# Side-chain replacements in a nanobody against bacteriophage regulatory protein CI

The target is bacteriophage regulatory protein CI: MEILHSVEYAPAEARHMFDGRKAENIRIINVRGDSMSGTIEPGDLLFVDISVKSFDGDGIYAFLYDDTAHVKRLQKMKDKLLVISDNKSYAAWDPIEKDEMNRVFVFGKVIGSMPQTYRKHG

The starting nanobody, numbered sequentially rather than by an antibody scheme: QVQLVESGGGLVQPGGSLRLSCAASGFTLGNYPMTWVRQAPGKGPEWIAVITEDGRKARTDSTKGRFTISRDNAKNTLYLQMTSLKPEDTALYYCAKIEFDDDYSAYRGPGTQVTVSS

The two are predicted to dock like this:
Amino acid sequence: MEILHSVEYAPAEARHMFDGRKAENIRIINVRGDSMSGTIEPGDLLFVDISVKSFDGDGIYAFLYDDTAHVKRLQKMKDKLLVISDNKSYAAWDPIEKDEMNRVFVFGKVIGSMPQTYRKHG
Amino acid sequence: QVQLVESGGGLVQPGGSLRLSCAASGFTLGNYPMTWVRQAPGKGPEWIAVITEDGRKARTDSTKGRFTISRDNAKNTLYLQMTSLKPEDTALYYCAKIEFDDDYSAYRGPGTQVTVSS
């Protein structure tokens, strides 16, 4: 998935998603996987706040774990970080323990998504 | 097609320095987040440095600030400057183009071996 645009090129109907956030901190990325289906569908545009450089509360994050990049729901549970695929056909991750947090690099927090759909009627 | 080819590895003494290179083809390297990853024998891979398309850099704490990522967009090449090398830095080092899907292993190079030994 390539980074497509800065937020100044986002469709006008998507810009309300930036509620209180600076436009220069928002990146638009595509998602091709289906591990978040039900919430984020393959082909959706994701709006990512890259000023979020670490976990700052439950939500959906774009992050690197070891050598692979992911978009998943992260949830704090006591001293561990749960990694949740909203598509329940995916196997649960073992939680990320406190001493494993150095394996995570946060690209940013997903603040919104927009479907990218073409339909021919004719 | 996307290709990444690493070079610059080799045998080096403790305390030494190396500069690794990653030549990219099939895409414009500066438009994507890029990472250097290492894998020591018998261990899992770990990212060690990241550079985002807008130039933000990060590095893992485990290298204690000794490794620096950079890029030359005119040459479509990523670099890792390694200093104060230690035997525990012995590993296969590879670069990767970061993609947000459930599997991106097809976007890495074959790696270059770094061996730190007296």
């Amino acid at each position: 998935m390539e980074i497509l645009h800065s937020v100044e090129y986002a469709p006008a109907e998507a810009r309300h998603m930036f509620d209180g956030r600076k436009a220069e901190n928002i990146r638009i990325i595509n998602v091709r996987g289906d591990s978040m289906s039900g919430t984020i569908e393959p082909g959706d545009l994701l709006f990512v706040d890259i000023s979020v450089k670490s976990f700052d509360g439950d939500g959906i994050y774009a992050f690197l774990y070891d050598d692979t990049a992911h978009v998943k729901r992260l949830q704090k549970m006591k001293d561990k970080l749960l990694v949740i695929s909203d598509n329940k056909s995916y196997a649960a991750w073992d939680p990320i323990e406190k001493d494993e947090m150095n394996r995570v690099f946060v690209f940013g927090k997903v603040i919104g998504s927009m479907p990218q759909t073409y339909r021919k009627h004719g | 097609q996307v290709q990444l080819v690493e070079s610059g590895g080799g045998l080096v003494q403790p305390g030494g320095s190396l500069r690794l290179s990653c030549a990219a083809s099939g895409f414009t390297l500066g438009n994507y987040p890029m990472t250097w990853v290492r894998q020591a024998p018998g261990k899992g891979p770990e990212w060690i440095a990241v550079i985002t398309e807008d130039g933000r850099k990060a590095r893992t704490d485990s290298t204690k600030g000794r490794f620096t990522i950079s890029r030359d967009n005119a040459k479509n090449t990523l670099y890792l400057q390694m200093t104060s090398l230690k035997p525990e830095d012995t590993a296969l080092y590879y670069c990767a183009k970061i993609e947000f899907d459930d599997d991106y292993s097809a976007y890495r190079g074959p790696g270059t071996q770094v061996t730190v030994s007296s």

Every structure and every effect on binding described here comes from a computer prediction, and none has been measured.

## Round 1: Tyr104 to Gly and Ser105 to Phe

Both replacements are in the binder's CDR3, where Tyr104 rests against target Thr68 and Ser105 has no stable partner. Predicted affinity is about the same, so the starting design remains the incumbent, the best design so far. Gly104 only grazes target Thr68 and Ala69, and Phe105 finds no lasting contact. The tyrosine ring seems dispensable, although the two changes could offset each other.

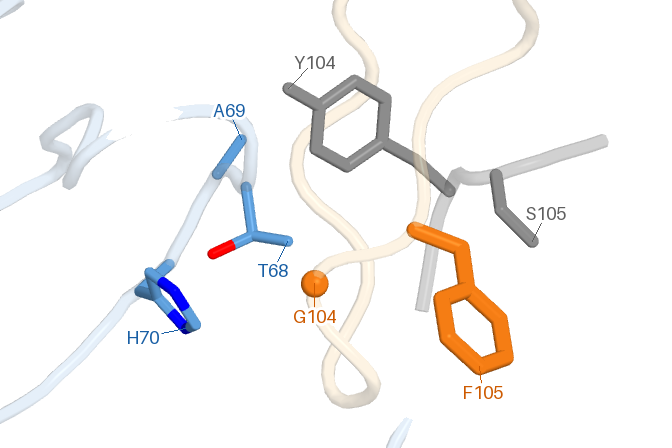
Tyr104 to Gly and Ser105 to Phe near target Thr68, Ala69 and His70, with the old binder overlaid on the new pose (old side chains gray, new ones orange, target residues blue). Here and below, any dashes link polar atoms that lie close in one sampled model; the text counts only contacts that most of the models share.

## Round 2: Glu99 to Ala

Glu99 in the binder's CDR3 forms a salt bridge with target Arg32. Trimming it to alanine leaves predicted binding essentially unchanged, and the incumbent stays. Ala99 just brushes target Ala69. The bridge apparently adds little, as often happens when water competes for both charges.

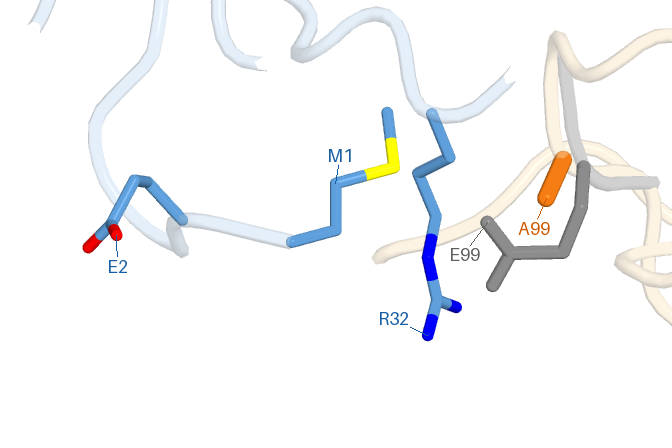
Glu99 to Ala, with target Met1, Glu2 and Arg32.

## Round 3: Tyr104 to Thr and Ser105 to Ala

Binder Tyr104, which lies against target Thr68, now becomes threonine, and its unengaged neighbor Ser105 becomes alanine. Predicted affinity is higher, making this the new incumbent. Neither new residue holds a steady contact, so the contacts do not explain the gain. A change in CDR3's preferred shape is possible, but neither replacement can be credited alone.

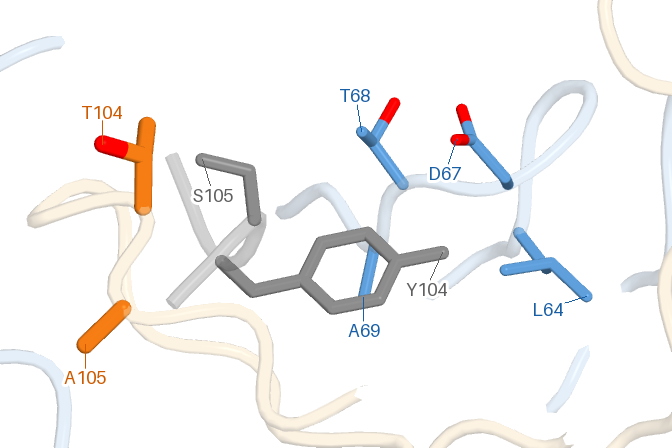
Tyr104 to Thr and Ser105 to Ala, with target Leu64, Asp67, Thr68 and Ala69.

## Round 4: Asn31 to Thr and Asp103 to Leu

In the binder, Asn31 of CDR1 skims target Glu2, while Asp103 of CDR3 has no consistent partner. Together the replacements are predicted to weaken binding, and both are dropped. Thr31 and Leu103 make only glancing contact with target His5 and Arg32, respectively, and framework Trp47 loses its packing against target Val104. The leucine may be left without a hydrophobic home, though its effect is not isolated.

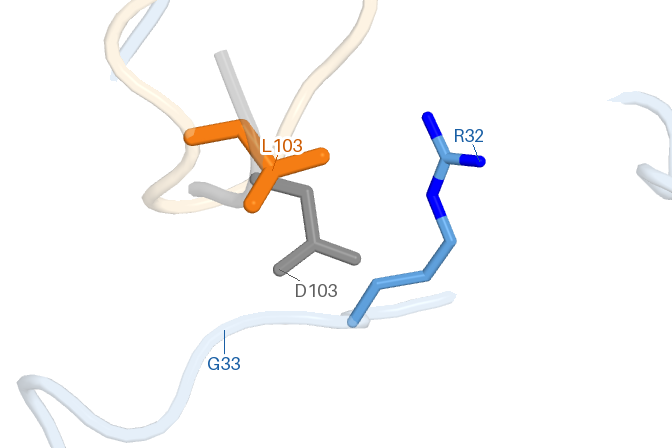
Asp103 to Leu, with target Arg32 and Gly33.

## Round 5: Asn31 to Phe and Val50 to Lys

Binder Asn31, at the edge of target Glu2, becomes aromatic, while Val50 in CDR2, which sits against target Phe105, becomes positively charged. Predicted affinity is far lower, and the incumbent stands. The variant cannot be placed on the target with confidence. Burying a lysine against a hydrophobic surface is a plausible cause, but Phe31 may contribute.

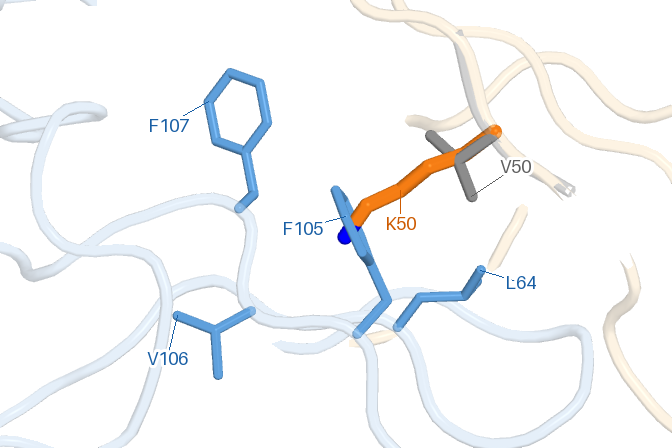
Val50 to Lys, overlaid on the earlier design's pose, with target Leu64, Phe105, Val106 and Phe107.

## Round 6: Glu99 to Arg

In the incumbent, Glu99 only lightly touches target Ala69. Reversing its charge lowers predicted affinity, so glutamate stays. Arg99 ends up near target Arg32. Since alanine is tolerated here, repulsion between the arginines is a likelier explanation than loss of the acid.

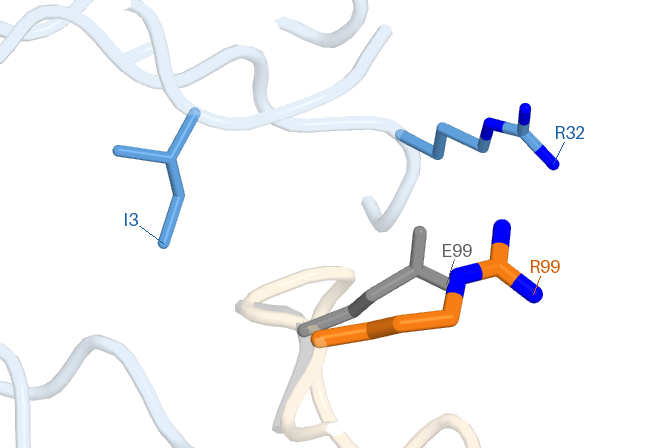
Glu99 to Arg, with target Ile3 and Arg32.

## Round 7: Phe100 to Gly

Phe100 in the binder's CDR3 nestles among target Ile29, Ala62, Phe63, Ala69, Val71 and Phe107. Removing its side chain is predicted to weaken binding severely, and the change is discarded. No reliable pose emerges. The ring probably anchors the loop in this hydrophobic pocket, whereas glycine would leave the pocket empty and the backbone more flexible.

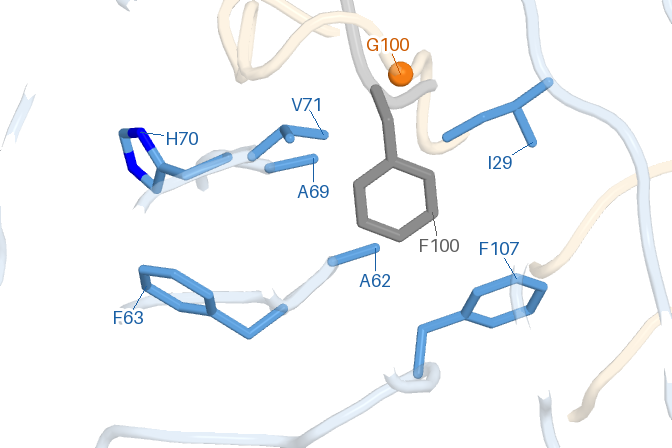
Phe100 to Gly, overlaid on the earlier design's pose, with target Ile29, Ala62, Phe63, Ala69, Val71 and Phe107.

## Round 8: Val50 to Leu and Asp102 to Asn

Binder Val50 touches target Phe105. In CDR3, Asp102 lies against target Gly33, hydrogen bonds to Ser35 and forms a salt bridge with Lys72. The double replacement has lower predicted affinity and is not kept.

Leu50 still reaches target Phe105. Asn102 stays against target Gly33 but trades its polar contacts for a hydrogen bond to the backbone of target Val71. Binder Trp47 also loses its backbone hydrogen bond with target Asp66. Either the missing charge or the extra bulk could be responsible.

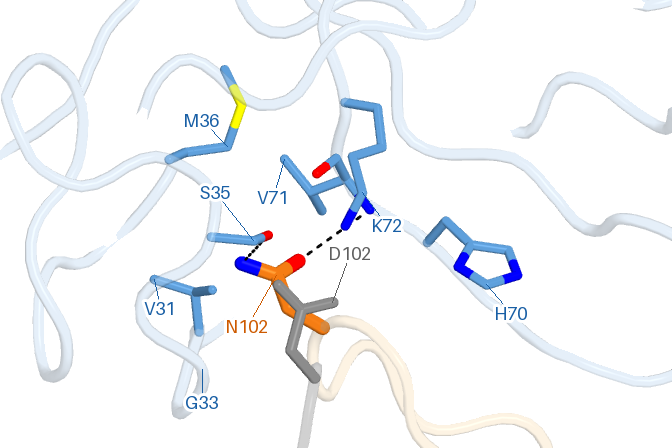
Asp102 to Asn, with target Gly33, Ser35, Val71 and Lys72.

## Round 9: Glu53 to Phe

Glu53 in the binder's CDR2 makes a salt bridge with target Arg27. With phenylalanine there, predicted affinity falls sharply, and the incumbent is retained. The pose is too uncertain to assign new contacts. The arginine likely needs a negative partner here, which a bulky neutral ring cannot supply.

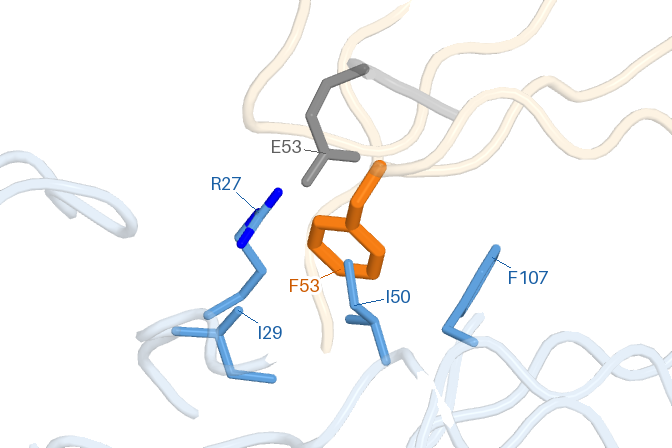
Glu53 to Phe, with target Arg27, Ile29, Ile50 and Phe107.

## Round 10: Asp103 to Met

Binder Asp103, still without a steady contact, is now replaced on its own. Methionine is predicted to weaken binding and is set aside. It scarcely reaches target Tyr90. Direct contacts do not account for the loss, but together with round 4 it suggests that this part of the loop prefers an acid to a hydrophobic side chain.

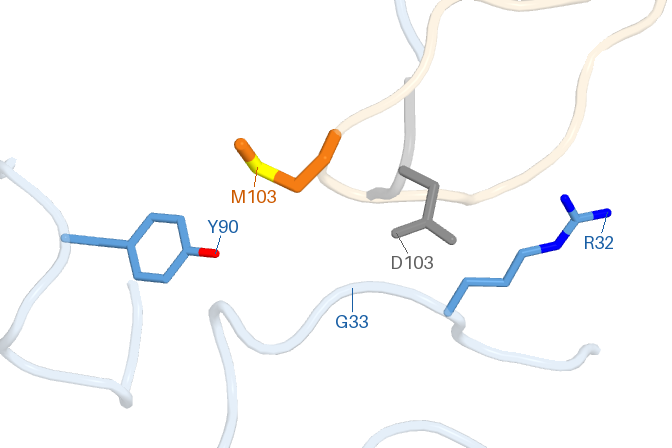
Asp103 to Met, with target Arg32, Gly33 and Tyr90.

## Round 11: Ala106 to Leu

Ala106, near the end of the binder's CDR3, makes no lasting contact with the target. Leucine is predicted to strengthen binding and joins the incumbent.

Leu106 packs against target Leu64, Asp67 and Thr68, and its backbone hydrogen bonds with that of Asp67. Elsewhere, binder Phe100 picks up target Met1, and binder Asp103 meets target His70. The longer side chain appears to cover surface that alanine cannot reach, perhaps settling the rest of the loop as well.

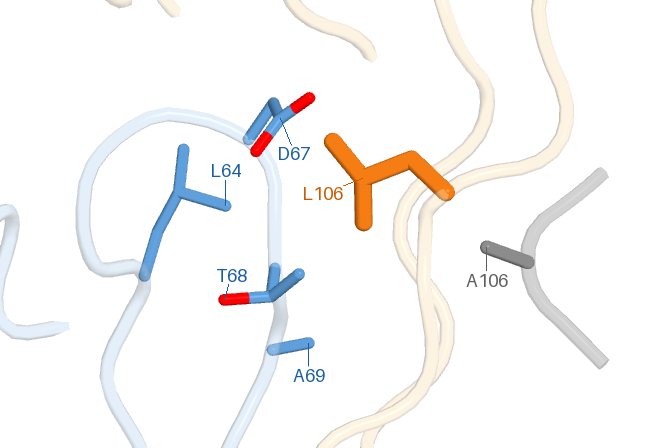
Ala106 to Leu, with target Leu64, Asp67, Thr68 and Ala69.

## Round 12: Pro33 to Ala

Pro33 in the binder's CDR1 leans on target Ile3 and Phe107. Alanine makes little difference to predicted affinity, so the incumbent keeps proline. Ala33 retains only a faint touch on target Phe107, and binder Asp102 stops packing against target Ser35. The proline's contacts seem to be of secondary importance.

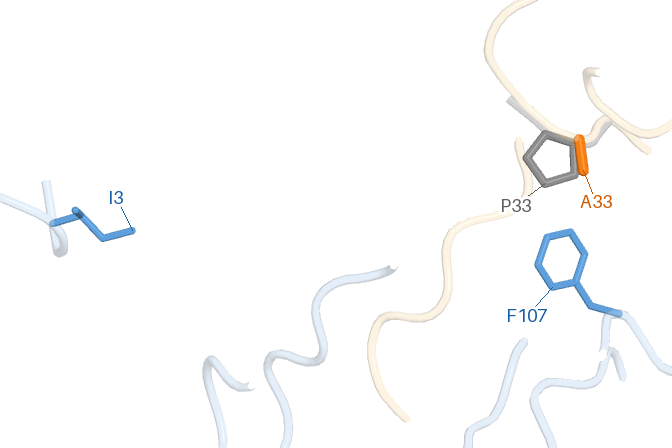
Pro33 to Ala, with target Ile3 and Phe107.

## Round 13: Asp54 to Lys

Like its CDR2 neighbor Glu53, binder Asp54 forms a salt bridge with target Arg27. Predicted affinity is much lower with lysine, which is rejected. Lys54 lies against that arginine, bringing like charges together. Framework Val37 and Tyr94 also lose contact with target Asp67, as does binder Phe100 with target Met1. Local repulsion may be shifting the whole nanobody.

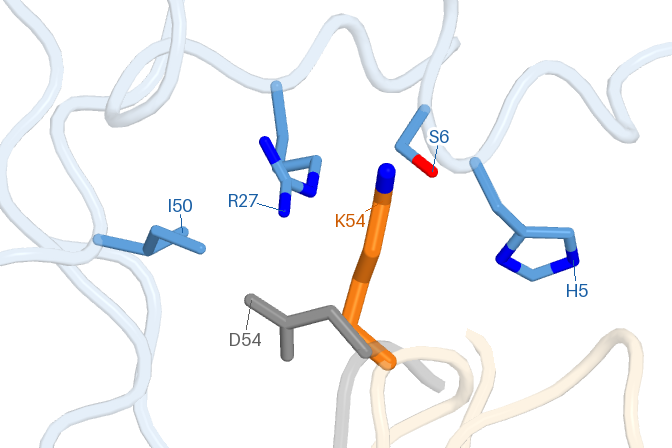
Asp54 to Lys, with target His5, Ser6, Arg27 and Ile50.

## Round 14: Thr104 to Asn

In the current incumbent, Thr104 shares a backbone hydrogen bond with target Ala69. Predicted binding holds roughly level with asparagine, and threonine is retained. Asn104 only skims target Thr68 and Ala69, while binder Thr35 loses contact with target Leu64. As in round 1, the position appears fairly tolerant.

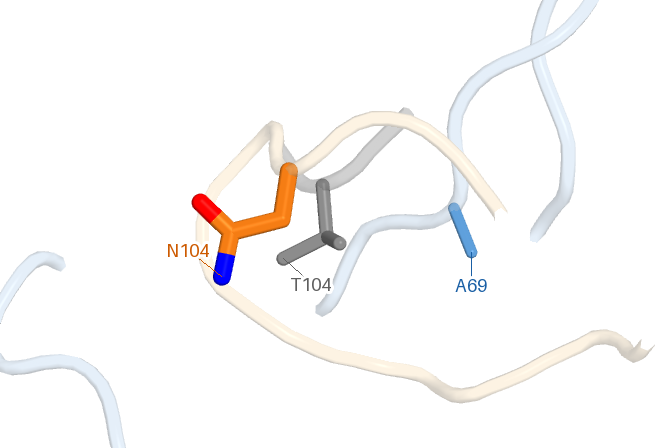
Thr104 to Asn, with target Ala69.

## Round 15: Val50 to Met

Binder Val50, seated against target Phe105, is this time replaced alone. The result is a large drop in predicted affinity, so valine stays. Met50 keeps the Phe105 contact, but binder Pro33, Thr35 and Thr52 come away from target Ile3, Leu64 and Phe107, respectively. A longer side chain may prop the surfaces apart, which would also fit the variants carrying lysine and leucine here.

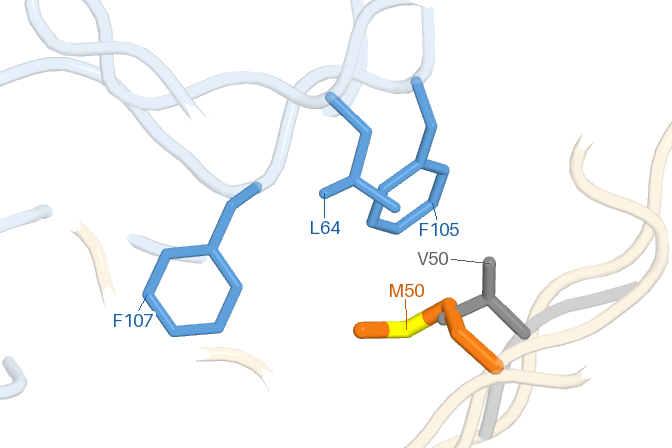
Val50 to Met, with target Leu64, Phe105 and Phe107.

## Round 16: Leu106 to Asp

Binder Leu106 covers target Leu64, Asp67 and Thr68 and has a backbone hydrogen bond with Asp67. Aspartate is predicted to weaken binding greatly and is not carried forward.

Asp106 holds no stable contact. Binder Pro33 loses target Ile3, binder Asp103 loses a salt bridge with target Lys72, and binder Phe100 exchanges target Met1 for Val71. An acid probably suits this patch poorly, since it gives up hydrophobic packing and would face the negative charge of target Asp67.

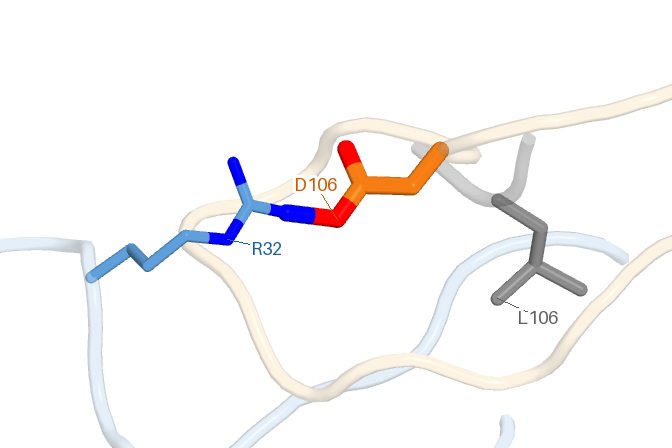
Leu106 to Asp, with the old binder overlaid on the new pose and target Arg32 shown.

## Round 17: Glu53 to Asp

Binder Glu53 touches target Ile3 as well as pairing with target Arg27. Shortening it by one methylene group raises predicted affinity, and this variant becomes the incumbent.

Asp53 keeps the salt bridge and gives up the Ile3 contact. Binder Thr52 and Arg56 now pack against target Phe105, and Arg56 hydrogen bonds to the backbone of target Val106. In exchange, binder Asp54 loses its bridge to target Arg27, and binder Phe100 leaves target Met1. The shorter acid may let CDR2 sit closer to the target strand.

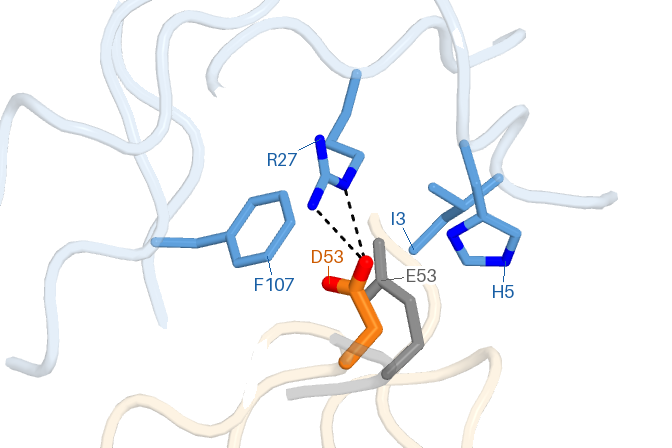
Glu53 to Asp, with target Ile3, His5, Arg27 and Phe107.

## Round 18: Asp54 to Leu and Phe100 to Val

Binder Asp54 now rests on target Ile50, while binder Phe100 contacts target Ala62, Phe63, Ala69 and Phe107. Predicted affinity is far lower for the pair, and neither is adopted. There is no trustworthy pose to inspect. Valine may be too small for the pocket, in keeping with round 7, but removing the CDR2 acid could also matter.

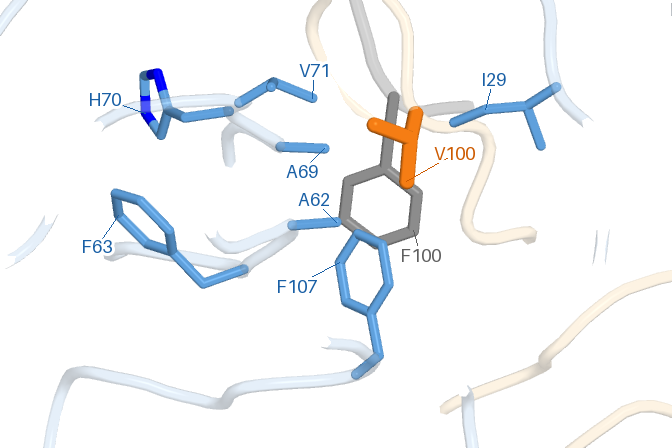
Phe100 to Val, with target Ile29, Ala62, Phe63, Ala69, Val71 and Phe107.

## Round 19: Asp53 to Asn

Binder Asp53, the salt-bridge partner of target Arg27, becomes a neutral residue of nearly the same shape. This is predicted to weaken binding sharply, so the incumbent keeps aspartate.

Asn53 hardly reaches the arginine. Binder Thr52 and Arg56 lift off target Phe105, and binder Trp47 stops packing against target Arg103. Binder Asp54 regains its bridge to target Arg27, and Leu106 its backbone bond with target Asp67, without making up the loss. The charge seems to be needed at position 53 specifically.

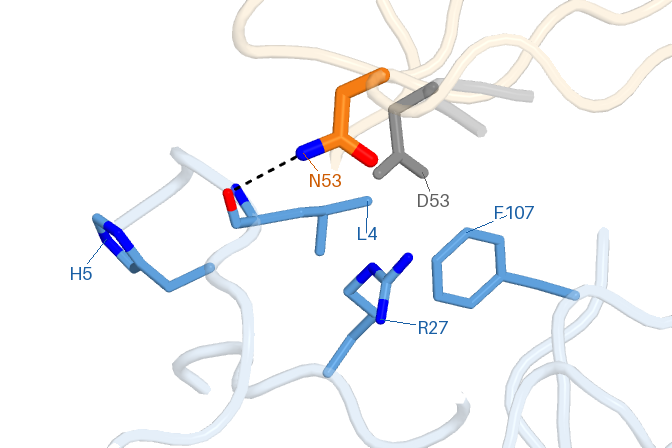
Asp53 to Asn, with target Leu4, His5, Arg27 and Phe107.

## The resulting design and what the target wants

The best design overall is the incumbent from round 17: QVQLVESGGGLVQPGGSLRLSCAASGFTLGNYPMTWVRQAPGKGPEWIAVITDDGRKARTDSTKGRFTISRDNAKNTLYLQMTSLKPEDTALYYCAKIEFDDDTALYRGPGTQVTVSS

It carries Glu53 to Asp, Tyr104 to Thr, Ser105 to Ala and Ala106 to Leu. Its predicted affinity is far higher than that of the starting nanobody, although confidence in the modelled interface is only moderate.

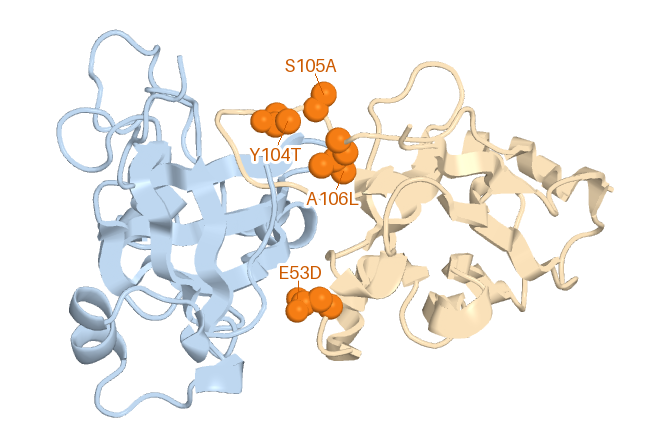
The whole final complex, with the target pale blue, the binder pale orange and side chains that differ from the start as orange spheres.

The predictions favor hydrophobic side chains of well-matched size at three binder positions. Phe100 fills the pocket formed by target Ala62, Phe63, Ala69 and Phe107, Leu106 reaches the patch around target Leu64, and a compact Val50 sits against target Phe105. Framework Trp47 also makes broad contact around target Leu64, Asp66 and Phe105, and CDR2 Arg56 bonds to the target backbone, although neither is tested by replacement.

They also favor an acid at binder position 53 facing target Arg27, with aspartate ahead of glutamate. The CDR3 acids look worth keeping too: Asp103 ends up paired with target Lys72, and Asp102 bonds to target Ser35, though the evidence for Asp102 comes from a double replacement. Binder positions 33 and 104 are more forgiving, and position 99 accepts alanine.

In the binder, the predictions argue against positive charges at 54 or 99, near the target's arginines, and against a neutral residue at 53. They likewise disfavor a longer side chain at 50, a small one at 100, a hydrophobic one at 103 and an acid at 106.